# Design review: a nanobody against an MmcQ/YjbR family protein

The target is an MmcQ/YjbR family DNA-binding protein from Betaproteobacteria.

Target sequence: MLSRSAARKILLALPDTSEGAHMGHPDFRVGNRIFASLAPGKKPVAVVKLSAANQTALLTMDPDAYSLNGWSRMGWTNVHLDKTTPTRFRTLAQESWSAVASAPRRA

Starting nanobody, numbered sequentially along the chain: QVQLQESGGGLVQAGGSLRLSCTYSGQVSPDTRFGWFRQAPGKERETVATIMNDGSGPQYADAVKGRFTISRDNAKDTVYLEMNSLKPEDTAVYYCASGLVDEDYRITENWGQGTQVTVSS

In silico complex, binder last:
Amino acid sequence: MLSRSAARKILLALPDTSEGAHMGHPDFRVGNRIFASLAPGKKPVAVVKLSAANQTALLTMDPDAYSLNGWSRMGWTNVHLDKTTPTRFRTLAQESWSAVASAPRRA
Amino acid sequence: QVQLQESGGGLVQAGGSLRLSCTYSGQVSPDTRFGWFRQAPGKERETVATIMNDGSGPQYADAVKGRFTISRDNAKDTVYLEMNSLKPEDTAVYYCASGLVDEDYRITENWGQGTQVTVSS
Repeated sequence: MLSRSAARKILLALPDTSEGAHMGHPDFRVGNRIFASLAPGKKPVAVVKLSAANQTALLTMDPDAYSLNGWSRMGWTNVHLDKTTPTRFRTLAQESWSAVASAPRRA
Repeated sequence: QVQLQESGGGLVQAGGSLRLSCTYSGQVSPDTRFGWFRQAPGKERETVATIMNDGSGPQYADAVKGRFTISRDNAKDTVYLEMNSLKPEDTAVYYCASGLVDEDYRITENWGQGTQVTVSS
């Protein structure tokens, strides 16, 4: 089980990470690129960018801990923080950070 | 850029209904998210409801579930907030907003100027 506050600390511990917001949601950025956000609501949910393969695997293996949202076509995945561990969330946060930080720039 | 214009606010008695409209112009995609937000005097702005541009994924704050409905009309480039069973605590300035996370993982966010809703007891 992971609180929203603990998830925030894990995200901010990643290199060159800053906190911002969009549409009232805290978000977390590397190089002004968003790699995670914290969803509003009473239940603690984070959103991270996963590969299509990892997203599919996690949704299949643990549908209580992971779910889709409106951006999931692009790999964005809900992580239900009350159904995960600090170690698991850190791994997912690092995957998202790495994918976004290393992504080639358009044009 | 997306420009947003709210309308439909006003004064209404508790138990009444209002429909807010948000017309938008500019470039949107199926992955654009729209939302209604509100800010009461002395309080922080809060999310009321969100919906994706393709009509999927409506989400609501707990305080409005079952009373408010967000929807969109693609033909009219308009997002609606149908508000029923209004309470004095729903009194606020209501804002329409859009957000898009692009393929470079950058955010584009746009806000309307707001429309006042006042619910009298």

All structures and binding effects here are model predictions, and experiments might show otherwise.

## 1. Positions 31, 97 and 101

The first candidate changes D to N at position 31, A to Y at 97 and V to T at 101. Binder D31 forms a salt bridge with target R73 and a backbone hydrogen bond to W71. Binder A97 grazes target M23, and binder V101 rests against target W71.

In summary, the prediction is a large setback. No reliable pose emerges, so lost charge pairing, crowding and added polarity all remain possible causes.

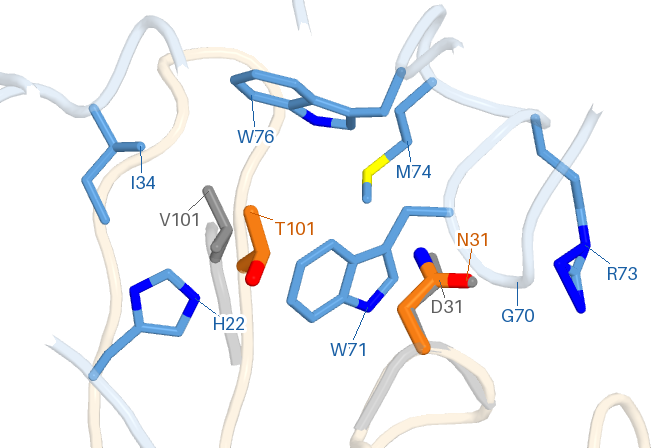
D to N at 31 and V to T at 101, overlaid on the earlier pose near target W71 and R73, with old side chains gray, new ones orange and target residues blue. The close-ups each come from a single predicted structure, whose polar contacts are dashed; some don't hold up in repeat predictions, and the text doesn't count them.

## 2. Position 105

This candidate changes Y to L at position 105 in CDR3. The tyrosine lies among target R33, K49, W76, V100 and A103, with a backbone hydrogen bond to I34.

Under this change, predicted binding is far worse. The binder cannot be placed confidently; leucine probably fails to fill the space occupied by the aromatic ring.

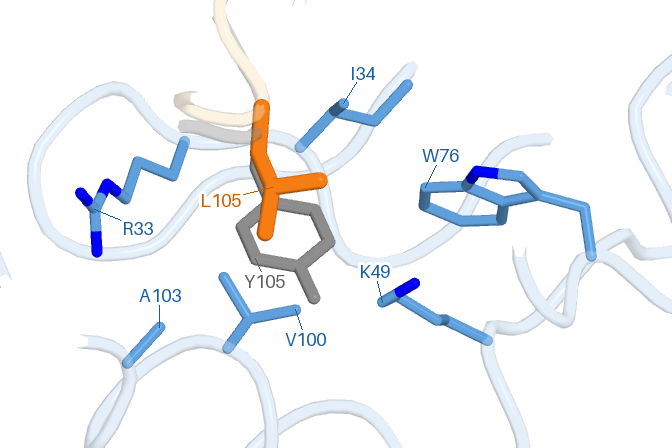
Y to L at 105, with target R33, K49 and W76.

## 3. Positions 99, 106 and 109

The changes are G to A at position 99, R to W at 106 and E to L at 109. The glycine grazes target M23 and W71, the arginine sits near like-charged target R105, and the glutamate contacts target H22 and M23, hydrogen-bonding to the latter's backbone.

Here is what the combination does: it sharply lowers predicted affinity. The pose is uncertain, but losing that hydrogen bond may outweigh any relief of repulsion.

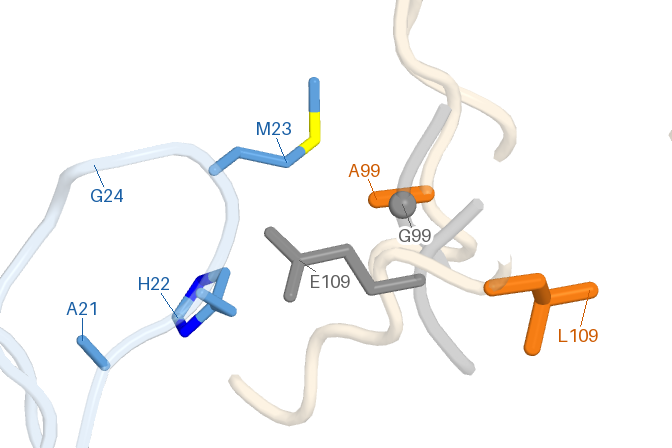
E to L at 109 and G to A at 99, overlaid on the earlier pose near target H22 and M23.

## 4. Position 104

The change is D to P at position 104. The aspartate hydrogen-bonds through its backbone to target R33 and also bonds to the backbone of target R106.

With proline, modelled binding deteriorates greatly versus the running best, leaving no dependable pose. Proline lacks an amide hydrogen and restricts the backbone, which may distort CDR3.

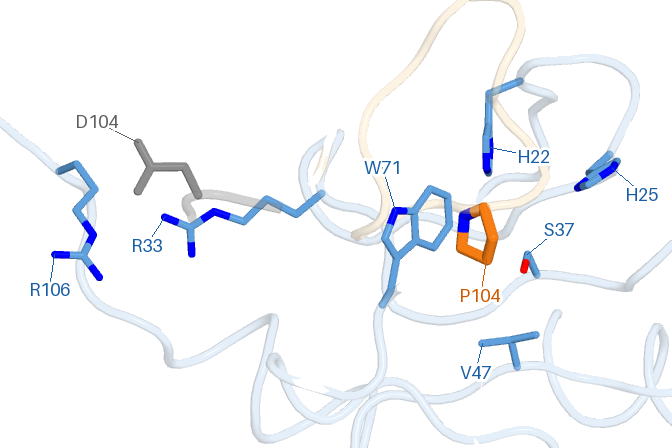
D to P at 104, overlaid on the earlier pose with target R33 and R106.

## 5. Positions 54, 103 and 104

This candidate changes D to E at position 54, E to D at 103 and D to L at 104. The first two originally form salt bridges with target R73 and R106 respectively; the third hydrogen-bonds to target R33 and R106.

The computed verdict: strongly destabilizing for binding. No clear pose results. Altered reach may spoil the salt bridges, and leucine's side chain cannot hydrogen-bond.

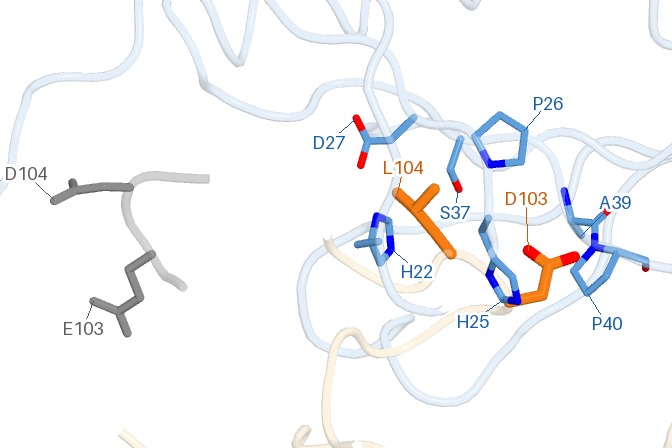
D to L at 104 and E to D at 103, overlaid on the earlier pose with target H22, H25 and D27.

## 6. Positions 98, 103 and 109

The changes are S to D at position 98, E to R at 103 and E to Y at 109. The serine skims target M23, while the glutamates engage target R106 and the H22–M23 pair respectively.

The predicted result is a major setback. New contacts are uncertain, although reversing the charge beside target R106 plausibly causes repulsion.

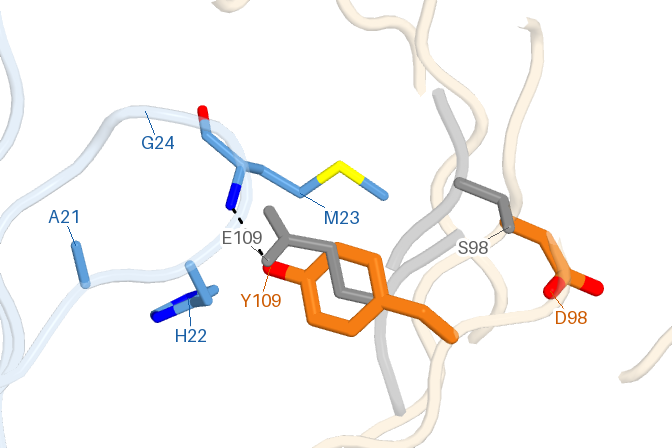
E to Y at 109 and S to D at 98, with target H22 and M23.

## 7. Position 101

The change is V to F at position 101, where valine touches target W71.

Under this change, predicted binding is better, and it enters the running best. Phenylalanine reaches target I34, W71, M74 and W76, apparently filling a hydrophobic patch that valine only borders. Binder D104 gains a salt bridge with target R33 and binder I107 reaches target W71, while binder Y105 loses target W76.

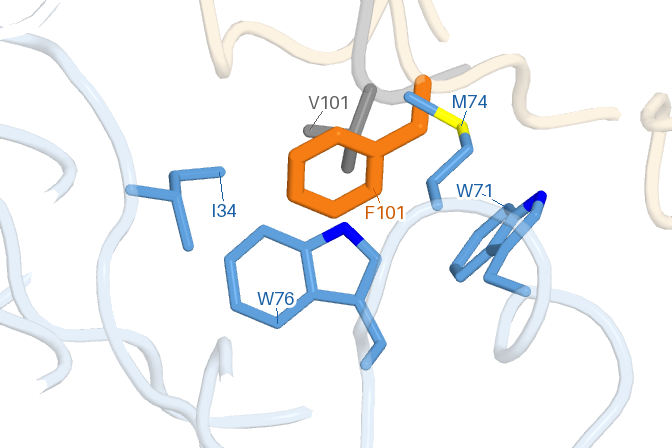
V to F at 101, with target I34, W71, M74 and W76.

## 8. Positions 31, 52 and 99

This candidate changes D to W at position 31, M to R at 52 and G to Q at 99. The aspartate pairs with target R73, the methionine meets target G70, and the glycine grazes target M23 and W71.

Together they lower predicted affinity steeply. With no trustworthy pose, one possible cause is removing an acid while adding a positive charge near target R73.

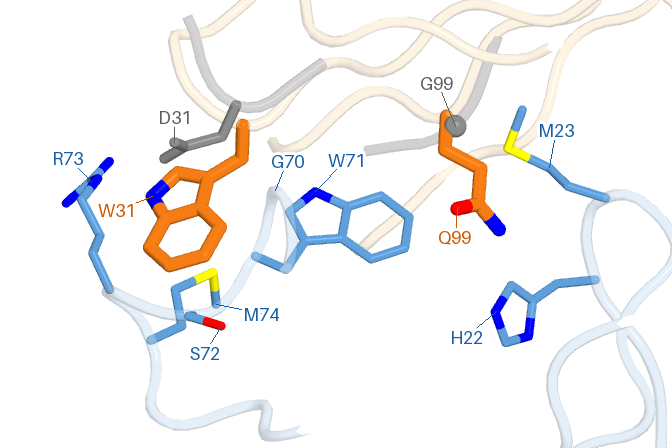
D to W at 31 and G to Q at 99, overlaid on the earlier pose near target M23, W71 and R73.

## 9. Positions 57, 99 and 104

The changes are G to F at position 57, G to L at 99 and D to N at 104. Binder G57 has no steady contact, G99 only brushes the target, and D104 pairs with target R33.

Modelled binding improves over the running best, and all three changes carry forward. Binder F57 covers target L68, N69 and G70, and binder L99 lies against target H22, M23 and W71. The asparagine gives up the salt bridge but hydrogen-bonds to the backbone of target R106. New packing at the former glycines probably helps, though no change is isolated.

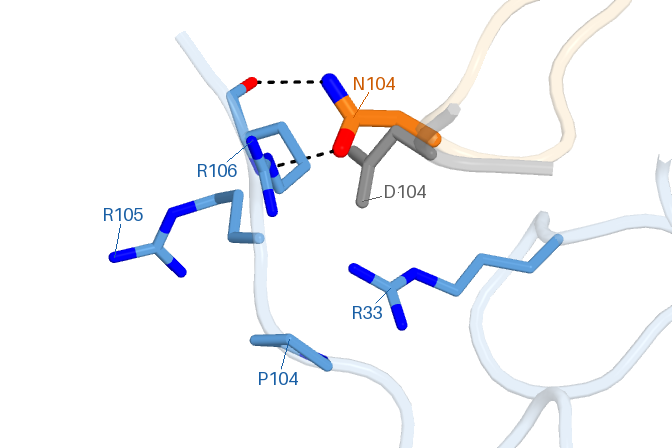
D to N at 104, with target R33 and R106.

## 10. Positions 52, 57 and 105

This candidate changes M to K at position 52, F to K at 57 and Y to F at 105. The first two cover the target's L68–W71 loop, while the tyrosine occupies its site beside target K49 and W76.

The verdict: predicted binding is heavily destabilized, with no settled pose. Lysines may suit that uncharged stretch poorly, and the lost hydroxyl may also matter.

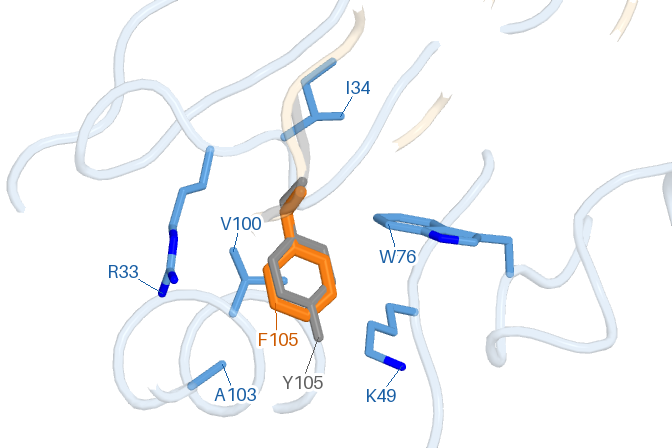
Y to F at 105, with target R33, K49 and W76.

## 11. Positions 52, 103 and 106

The changes are M to D at position 52, E to W at 103 and R to H at 106. The methionine contacts target G70 and W71, the glutamate meets target R106, and the arginine grazes target N32.

Overall, this is a large predicted setback. Aspartate hydrogen-bonds to the backbone of target G70 but loses W71. Tryptophan contacts target M74 and R106, and histidine stays peripheral. Trading nonpolar packing for a charge at 52 may be costly.

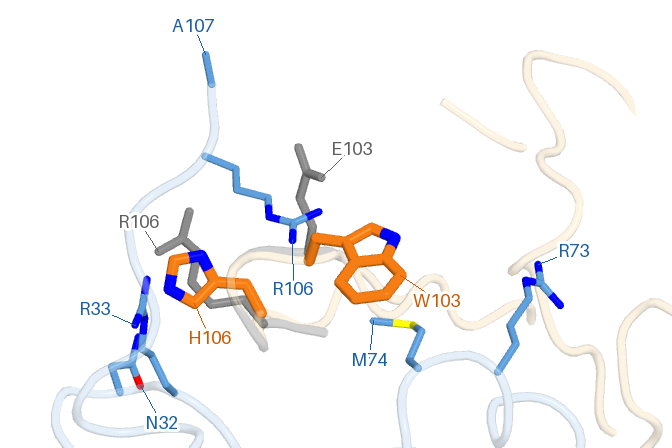
E to W at 103 and R to H at 106, with target N32, M74 and R106.

## 12. Positions 31, 57 and 104

This candidate changes D to F at position 31, F to N at 57 and N to W at 104. The old residues engage target R73, L68–G70 and R106 respectively.

Under these changes, computed binding is much worse. Phenylalanine touches target R73 without a salt bridge, asparagine bonds to target G70 but loses L68, and tryptophan trades the hydrogen bond to target R106 for one to R33. The added bulk seemingly cannot repay those losses.

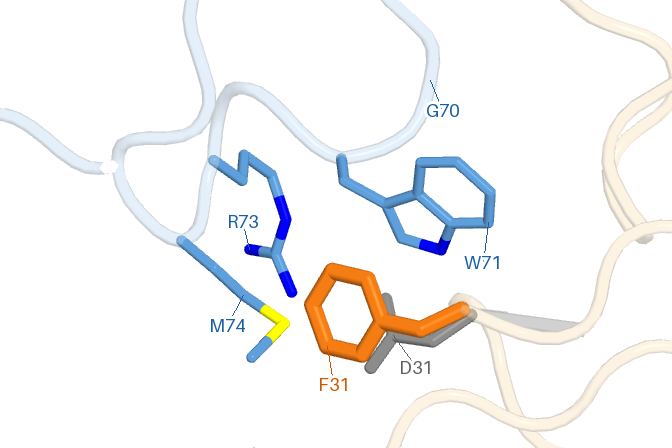
D to F at 31, with target W71, R73 and M74.

## 13. Positions 57, 101 and 105

The changes are F to W at position 57, F to Y at 101 and Y to R at 105. The phenylalanines cover target L68–G70 and the I34, W71 and W76 patch; the tyrosine adjoins target R33 and K49.

Their effect is a steep fall in predicted affinity. No convincing pose appears, but arginine beside two basic target residues is a likely liability.

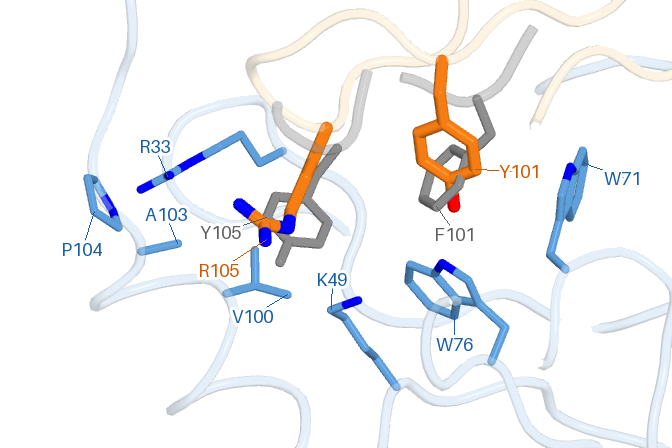
Y to R at 105 and F to Y at 101, with target R33, K49 and W71.

## 14. Positions 99, 101 and 104

This candidate changes L to I at position 99, F to L at 101 and N to K at 104. The leucine touches target H22, M23 and W71, the phenylalanine target I34, W71 and W76, and the asparagine target R106.

Predicted binding deteriorates versus the running best. Isoleucine loses target H22, leucine loses target I34, and lysine loses the hydrogen bond to target R106. Thinner packing and a positive charge beside that arginine could both contribute.

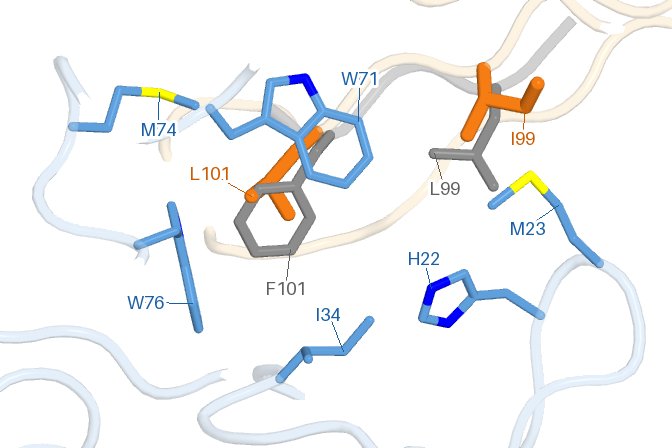
F to L at 101 and L to I at 99, with target H22, I34 and W71.

## 15. Positions 33, 57 and 101

The changes are R to Q at position 33, F to Y at 57 and F to L at 101. Binder R33 leans on target W71, binder F57 on target L68–G70, and binder F101 on target I34, W71 and W76.

The computed verdict: stabilizing for binding, so all three join the running best. Their partners stay the same, except that leucine loses target I34. The contacts do not explain the gain, though shedding positive charge may suit this arginine-rich site.

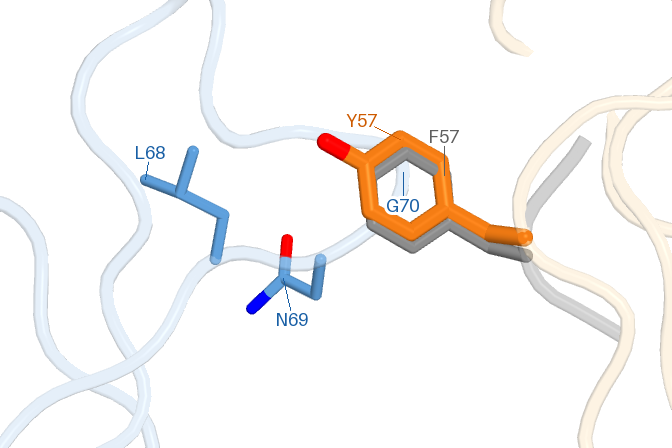
F to Y at 57, with target L68, N69 and G70.

## 16. Positions 30, 33 and 107

This candidate changes P to Q at position 30, Q to Y at 33 and I to Q at 107. The proline grazes target R73, the glutamine meets target W71, and the isoleucine contacts target H22 and I34.

In sum, the prediction is a setback. Binder Q30 rests on target R73 and binder Y33 hydrogen-bonds to target G70, but binder E109 loses target H22. Binder Q107 keeps the same partners, possibly at the cost of burying a polar amide against target I34.

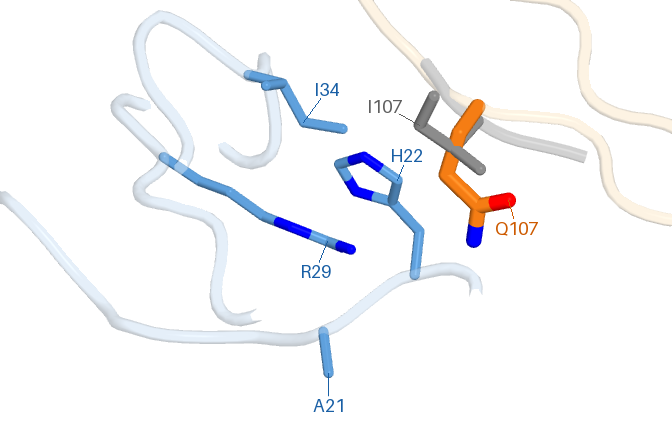
I to Q at 107, with target H22 and I34.

## What the predictions favor

Candidate 15 is the overall best, with a confidently modelled interface and far better predicted binding than the start. It carries R to Q at position 33, G to Y at 57, G to L at 99, V to L at 101 and D to N at 104.

Final sequence: QVQLQESGGGLVQAGGSLRLSCTYSGQVSPDTQFGWFRQAPGKERETVATIMNDGSYPQYADAVKGRFTISRDNAKDTVYLEMNSLKPEDTAVYYCASLLLDENYRITENWGQGTQVTVSS

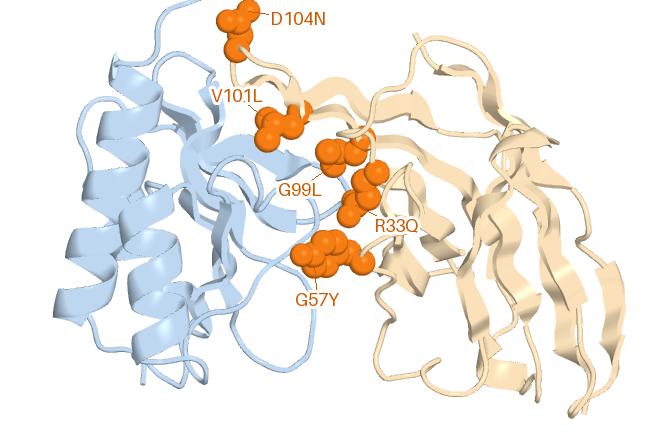
The final complex, with the target pale blue, the binder pale orange and side chains that differ from the start as orange spheres.

The predictions favor hydrophobic coverage around target M23, W71 and W76, supplied by leucine at binder position 99, leucine or phenylalanine at 101, and the retained M52 and I107. They also favor phenylalanine or tyrosine at 57, against target L68–G70. Binder Y105 appears to be an anchor, since every candidate replacing it fares far worse.

Around this core, the favored binder keeps D31 paired with target R73, E109 bonded to the backbone of target M23, and a small polar residue at 104. The predictions argue directly against proline at 104 and leucine at 105. With less certainty, because those changes come in groups, they discourage charge at 52, polarity at 107 and new positive residues at 103–105, which face the target's arginines.